# A nanobody interface on a clostridial YlbF family regulator

The binder, a nanobody, covered a helical surface of a YlbF family regulator from Clostridia, where exposed aromatic and aliphatic side chains lay among polar and charged ones. All structures and outcomes described here were computed, and none was tested experimentally.

Target sequence, possibly a single domain: MDVIAIARQLGAAIQEDEKYKKLHEAKVAIDNDAEIQDMMAKIEELRVQYQAAATSETPDEKLMDKLDKDFQNVYTALMVTEGMSVYEGARKELDDMMNFIMQILYLSVNGEDPATCDPAAHNCGPDCSSCAGC

Starting nanobody: QVQLQESGGGLVQAGGSLRLSCAGSGRTFSSYFMAWFRQAPGKEREFVSSISASGSSAVYRDSVKGRFTIARDNAANAVYLQMNSLKPEDTAVYYCAAVNPISGTSYWGQGTQVTVSS

Residues were numbered sequentially along each chain, not by an antibody scheme. Initially, the binder's CDR1 and CDR2 faced target D68, F71, Q72 and Y75, CDR3 reached R47, Y50 and Y75, and the framework covered T76, M79 and V80. Each step made replacements in the template, the best design up to that point, and was compared with it.

## The surface around target Q72

Step 1 made F33R in CDR1, where the phenylalanine had packed against target F71, Q72 and Y75. The complex was predicted to form less readily, and the template was kept. The variant had no reliable binding pose, so no new contacts could be assigned. A flexible, charged arginine was probably a poor substitute for a nonpolar ring lying against aromatic residues.

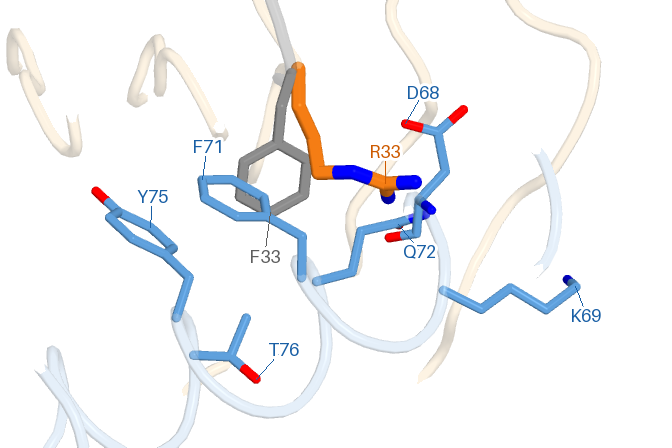
F33R, laid onto the earlier design's pose near target F71, Q72 and Y75, with the old side chain gray, the new one orange and target residues blue. Throughout, dashed lines are the polar contacts of just the one model drawn; a bond that most other predictions lack is treated as absent in the text.

Step 2 combined V59P in CDR2 with I102V in CDR3. Binder V59 had rested on target Q72, while I102 had packed on Y50 and hydrogen-bonded to R47 through its backbone. In the model, the pair left the binder about as sticky as before, and it was not adopted. P59 still touched Q72, V102 kept the isoleucine's contacts and added packing on Q51, and binder S57 gained a hydrogen bond to Q72. Both new side chains were compact and nonpolar, which may explain why they were tolerated together.

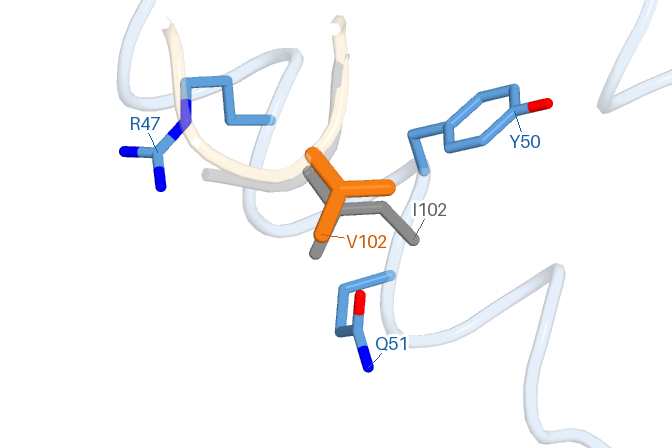
I102V beside target R47, Y50 and Q51.

## CDR3 beside target R47 and Y50

Step 3 made P101L, replacing a proline that had only grazed target R47, Y50 and F71. The leucine form was predicted to perform far better and became the template. L101 packed on Y50, D68 and F71 and made a backbone hydrogen bond to R47. The pose shifted, so that binder F47 took over from F37 against target V80, S54 hydrogen-bonded to D65, and S50 traded packing on Q72 for a backbone hydrogen bond. Leucine probably filled nonpolar space near the aromatic rings that proline could not reach, and it may also have let the loop settle differently.

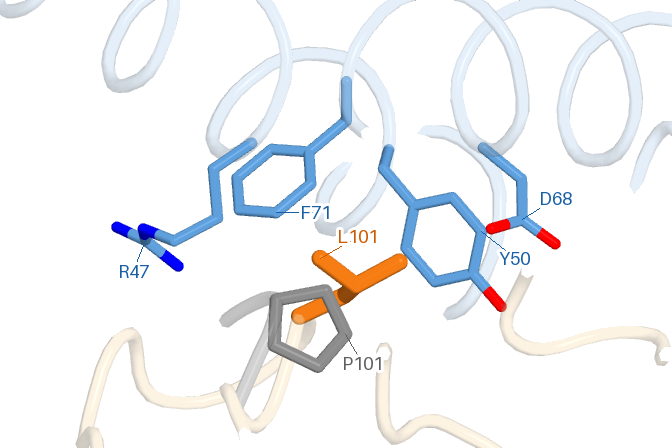
P101L among target R47, Y50, D68 and F71.

Step 4 made N100D at the neighboring position, where asparagine had been in marginal contact with target R47. The complex was expected to form about as readily, and the template stood. D100 remained just as peripheral, and binder I102 lost its packing on Q51. Aspartate can pair with arginine, but no salt bridge appeared, so the added charge seemed to have little to act on.

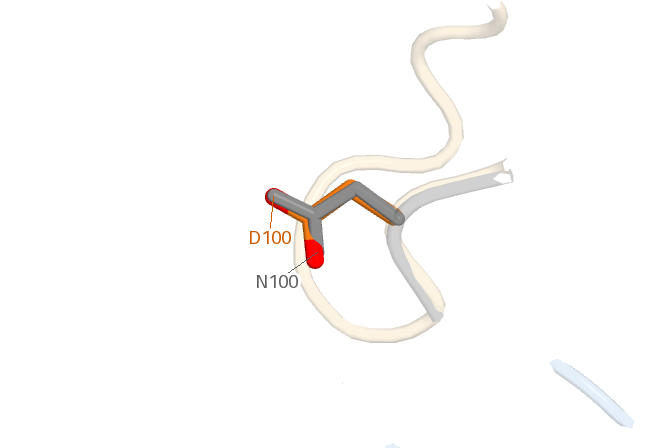
N100D, with no target residue close enough to be drawn.

Step 5 paired L101F with I102T. L101 had packed on target Y50, D68 and F71, and I102 on Y50 and Q51. Both had made backbone hydrogen bonds to R47, and I102 had made one to Q51. The replacements rendered the binder far less sticky in the prediction and were discarded. No pose could be assigned with confidence. A rigid ring at 101 may have fitted badly, or threonine may have made 102 too polar, but the two effects could not be separated.

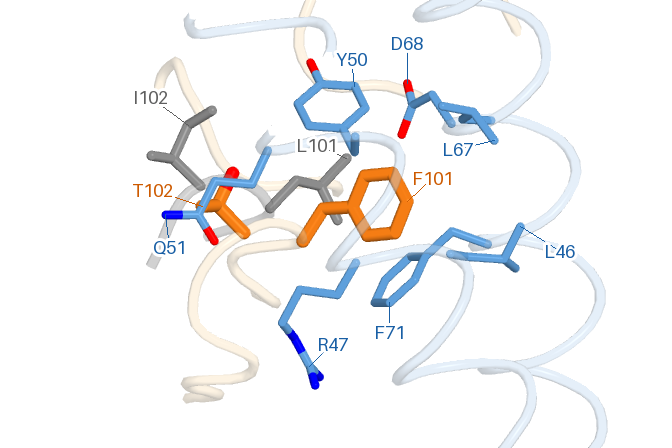
L101F/I102T near target R47, Y50, Q51, D68 and F71.

Step 6 made L101W/I102L in the same residues, which together had covered target R47, Y50, Q51, D68 and F71. This form was computed to perform far worse than the template, which was retained. W101 packed on L46, R47, Y50 and F71 but not D68, and L102 kept Y50 but lost Q51. Both backbone bonds to R47 survived, yet the pose shifted and CDR2 lost backbone hydrogen bonds from S50 to Q72 and from A53 to D68. The bulky indole may have displaced the binder, although the altered branching at 102 could also have contributed.

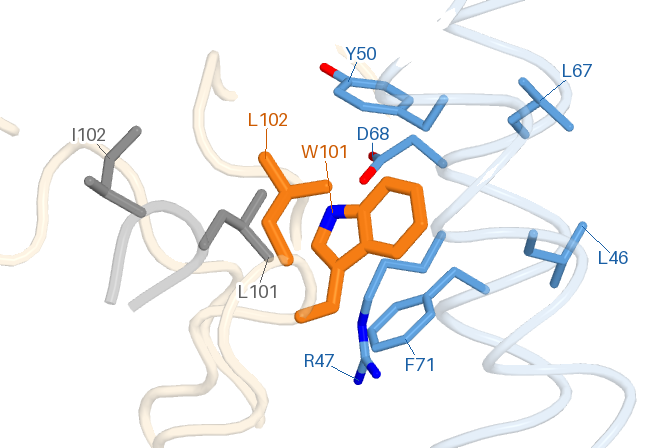
L101W/I102L near target L46, R47, Y50 and F71, with the old binder laid onto the new pose.

## The CDR2 and CDR3 sides of the site

Step 7 combined S57N in CDR2 with G104D in CDR3. Binder S57 had packed on target K69 and hydrogen-bonded to Q72 through both backbone and side chain, whereas G104 had scarcely reached R47. The complex was predicted to form far less readily, and neither replacement was kept. The binder's placement became uncertain. Asparagine may have been too long to reproduce the serine's bonds, or losing glycine may have restricted CDR3.

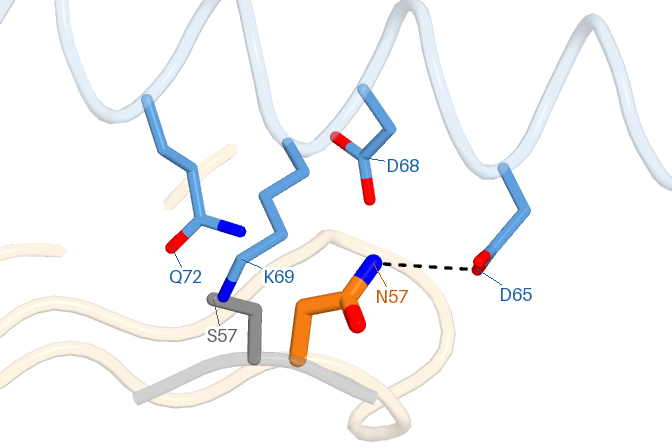
S57N beside target D65, D68, K69 and Q72.

Step 8 made I102F alone, at the residue that had packed on target Y50 and Q51 and formed backbone bonds to R47 and Q51. The modelled binder became far less sticky, so isoleucine stayed. F102 kept its bond to R47 and packed on Q51, A54 and T55, but left Y50 and lost the bond to Q51. Binder L101 also lost its bond to R47, and F47 came off V80. The ring was apparently too large for the space by Y50 and settled farther along the helix, disturbing its neighbor.

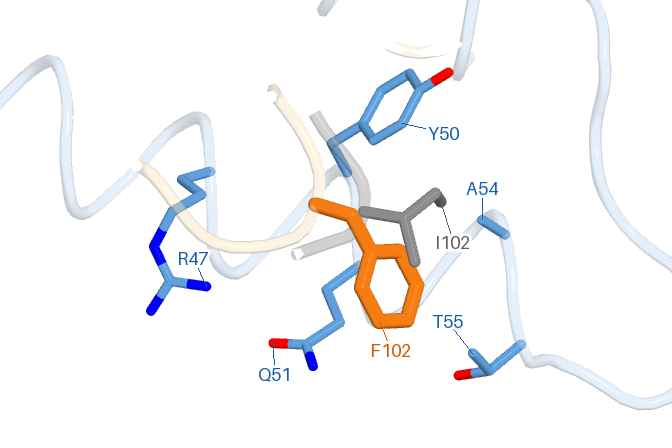
I102F alongside target R47, Y50, Q51, A54 and T55.

Step 9 made N100D/L101K. Binder N100 had lain at the fringe of target R47, while L101 had bonded to R47 and packed on Y50, D68 and F71. The variant was predicted to perform far worse and was set aside. D100 had no stable contact. K101 packed on Y50 and F71 and formed a salt bridge with D68, but the backbone bond to R47 disappeared, as did CDR2 bonds from S50 to Q72 and from S54 to D65. Since N100D alone had been neutral, lysine was the likelier cause, its salt bridge apparently failing to make up for leucine's fit.

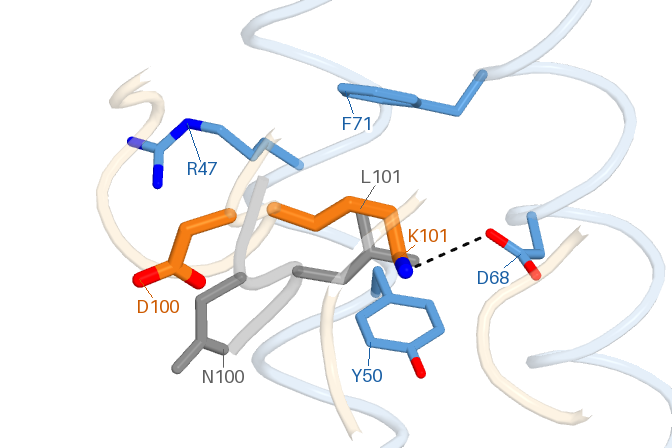
N100D/L101K near target R47, Y50, D68 and F71.

Step 10 combined F33Y with S50I. Binder F33 had lain against target F71, Q72 and Y75, and S50 had held Q72 through backbone and side-chain hydrogen bonds. The complex was expected to form far less readily, and the template was unchanged. No dependable pose emerged. Isoleucine removed a bonding hydroxyl and tyrosine added one to a packed ring, so either could have upset the fit around Q72.

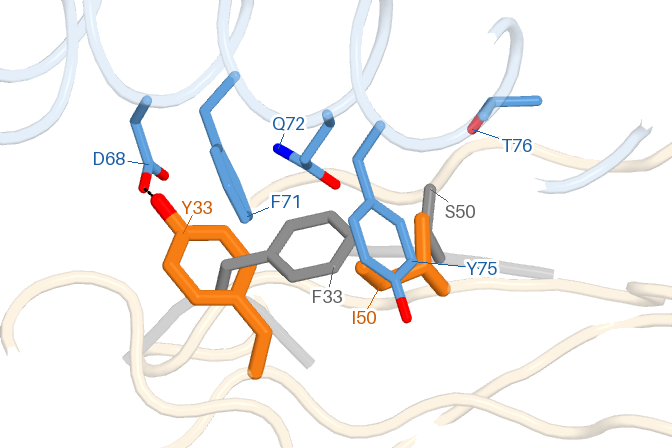
F33Y/S50I facing target F71, Q72 and Y75.

Step 11 made S54I/G104N. Binder S54 had hydrogen-bonded to target D65 and, through its backbone, to D68, while G104 had made little contact with R47. The pair left the binder far less sticky in the model and was not carried forward. I54 packed on Y50 and M64 and kept the bond to D68, and N104 packed on R47. However, both S54's and S56's bonds to D65 were gone, along with the S50 backbone bond to Q72. The new packing probably did not repay these polar losses, though a separate cost of replacing glycine remained possible.

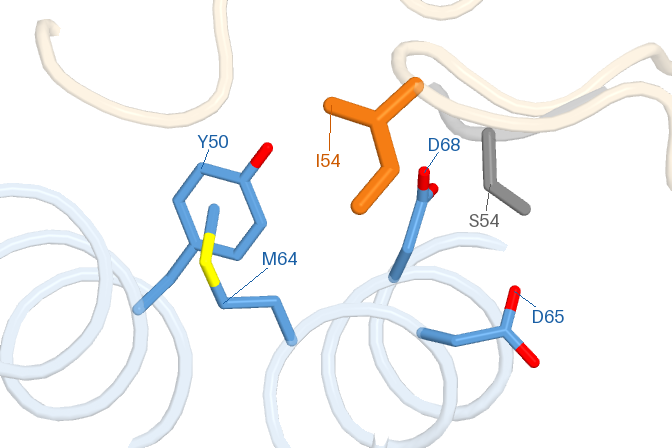
S54I near target Y50, M64, D65 and D68.

## The helix from target D68 to Y75

Step 12 made F33N, removing the ring that had contacted target F71, Q72 and Y75. The asparagine form was computed to perform far worse, and phenylalanine was retained. As with arginine, the pose could not be established. A short amide probably left the aromatic patch poorly covered, consistent with a need for nonpolar bulk here.

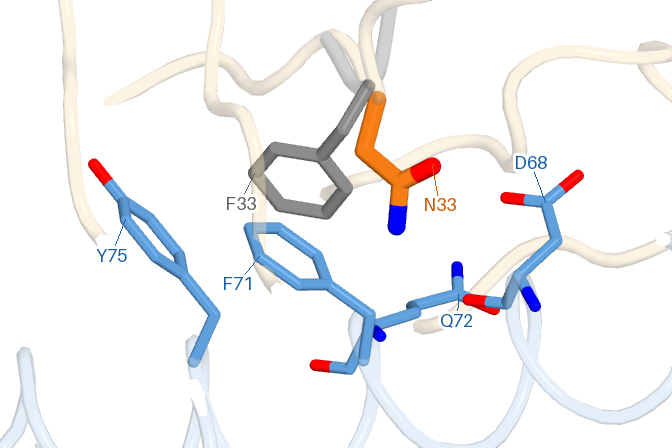
F33N, laid onto the earlier design's pose near target F71, Q72 and Y75.

Step 13 paired S52T with N100D. In the template, binder S52 had only brushed target D68 and Q72, and N100 had done the same with R47. The complex was predicted to form more readily, and both replacements entered the template. T52 packed on D68, K69 and Q72, D100 stayed peripheral, and binder V99 lost its packing on Y75. Given the neutral result for N100D alone, the gain more likely came from threonine, whose extra methyl group could fill a small gap without giving up the hydroxyl. S52T was not tested by itself.

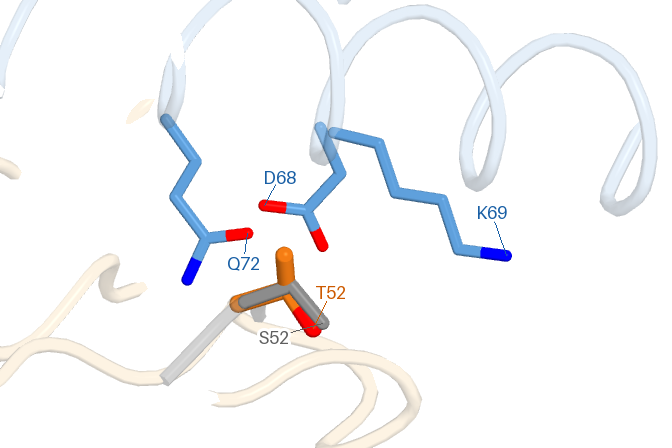
S52T against target D68, K69 and Q72.

## The CDR3 contact with target Y50

Step 14 made L101P, restoring the starting residue where leucine had packed on target Y50 and F71 and bonded to R47 through its backbone. The reversion rendered the binder far less sticky in the prediction, and leucine was kept. The variant could not be placed reliably. This agreed with step 3 and suggested that the interface still depended on leucine's reach or the backbone shape it allowed.

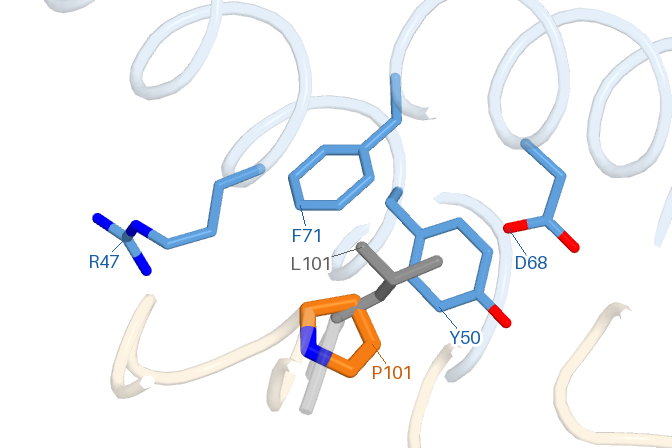
L101P near target R47, Y50, D68 and F71.

Step 15 made I102Y, where isoleucine had packed on target Y50 and Q51 and made backbone bonds to R47 and Q51. The tyrosine form was predicted to perform worse than the template and was not adopted. Y102 kept both bonds but packed on T55 instead, and L101 again lost its bond to R47. As with phenylalanine, the ring appeared unable to take isoleucine's place against Y50.

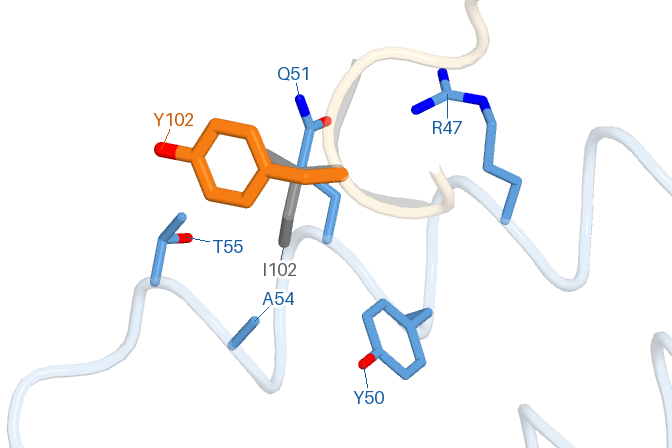
I102Y alongside target R47, Y50, Q51 and T55.

## What the target favored

The best design was the step 13 template, S52T/N100D/P101L. It was predicted to bind far better than the starting nanobody, although its modelled interface was only moderately certain.

Final nanobody: QVQLQESGGGLVQAGGSLRLSCAGSGRTFSSYFMAWFRQAPGKEREFVSSITASGSSAVYRDSVKGRFTIARDNAANAVYLQMNSLKPEDTAVYYCAAVDLISGTSYWGQGTQVTVSS

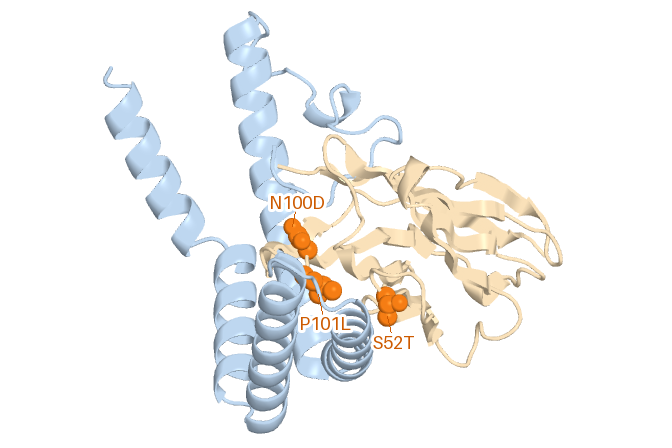
The whole final complex, with the target pale blue, the binder pale orange and side chains that differ from the start shown as orange spheres.

The predictions favored nonpolar side chains of particular sizes against the target's aromatic residues: phenylalanine at binder position 33 for F71 and Y75, leucine at 101 for Y50 and F71, and isoleucine at 102 for Y50 and Q51, with valine tolerated there alongside V59P. The backbones at 101 and 102 bonded to target R47, while framework F37 and F47, which were never varied, covered Y75, T76, M79 and V80.

Along target D65, D68, K69 and Q72, the predictions favored small hydroxyl-bearing residues in CDR2: threonine at 52 and serines at 50, 54 and 57, although this evidence came from paired replacements. Position 100 accepted asparagine or aspartate. They disfavored polar or charged substitutes at 33, proline or lysine at 101, and aromatic rings at 102. Paired steps also argued, less directly, against rings at 101 and against replacing G104. New contacts generally did not help when they came at the expense of packing on Y50 or hydrogen bonds to R47, D65 and Q72.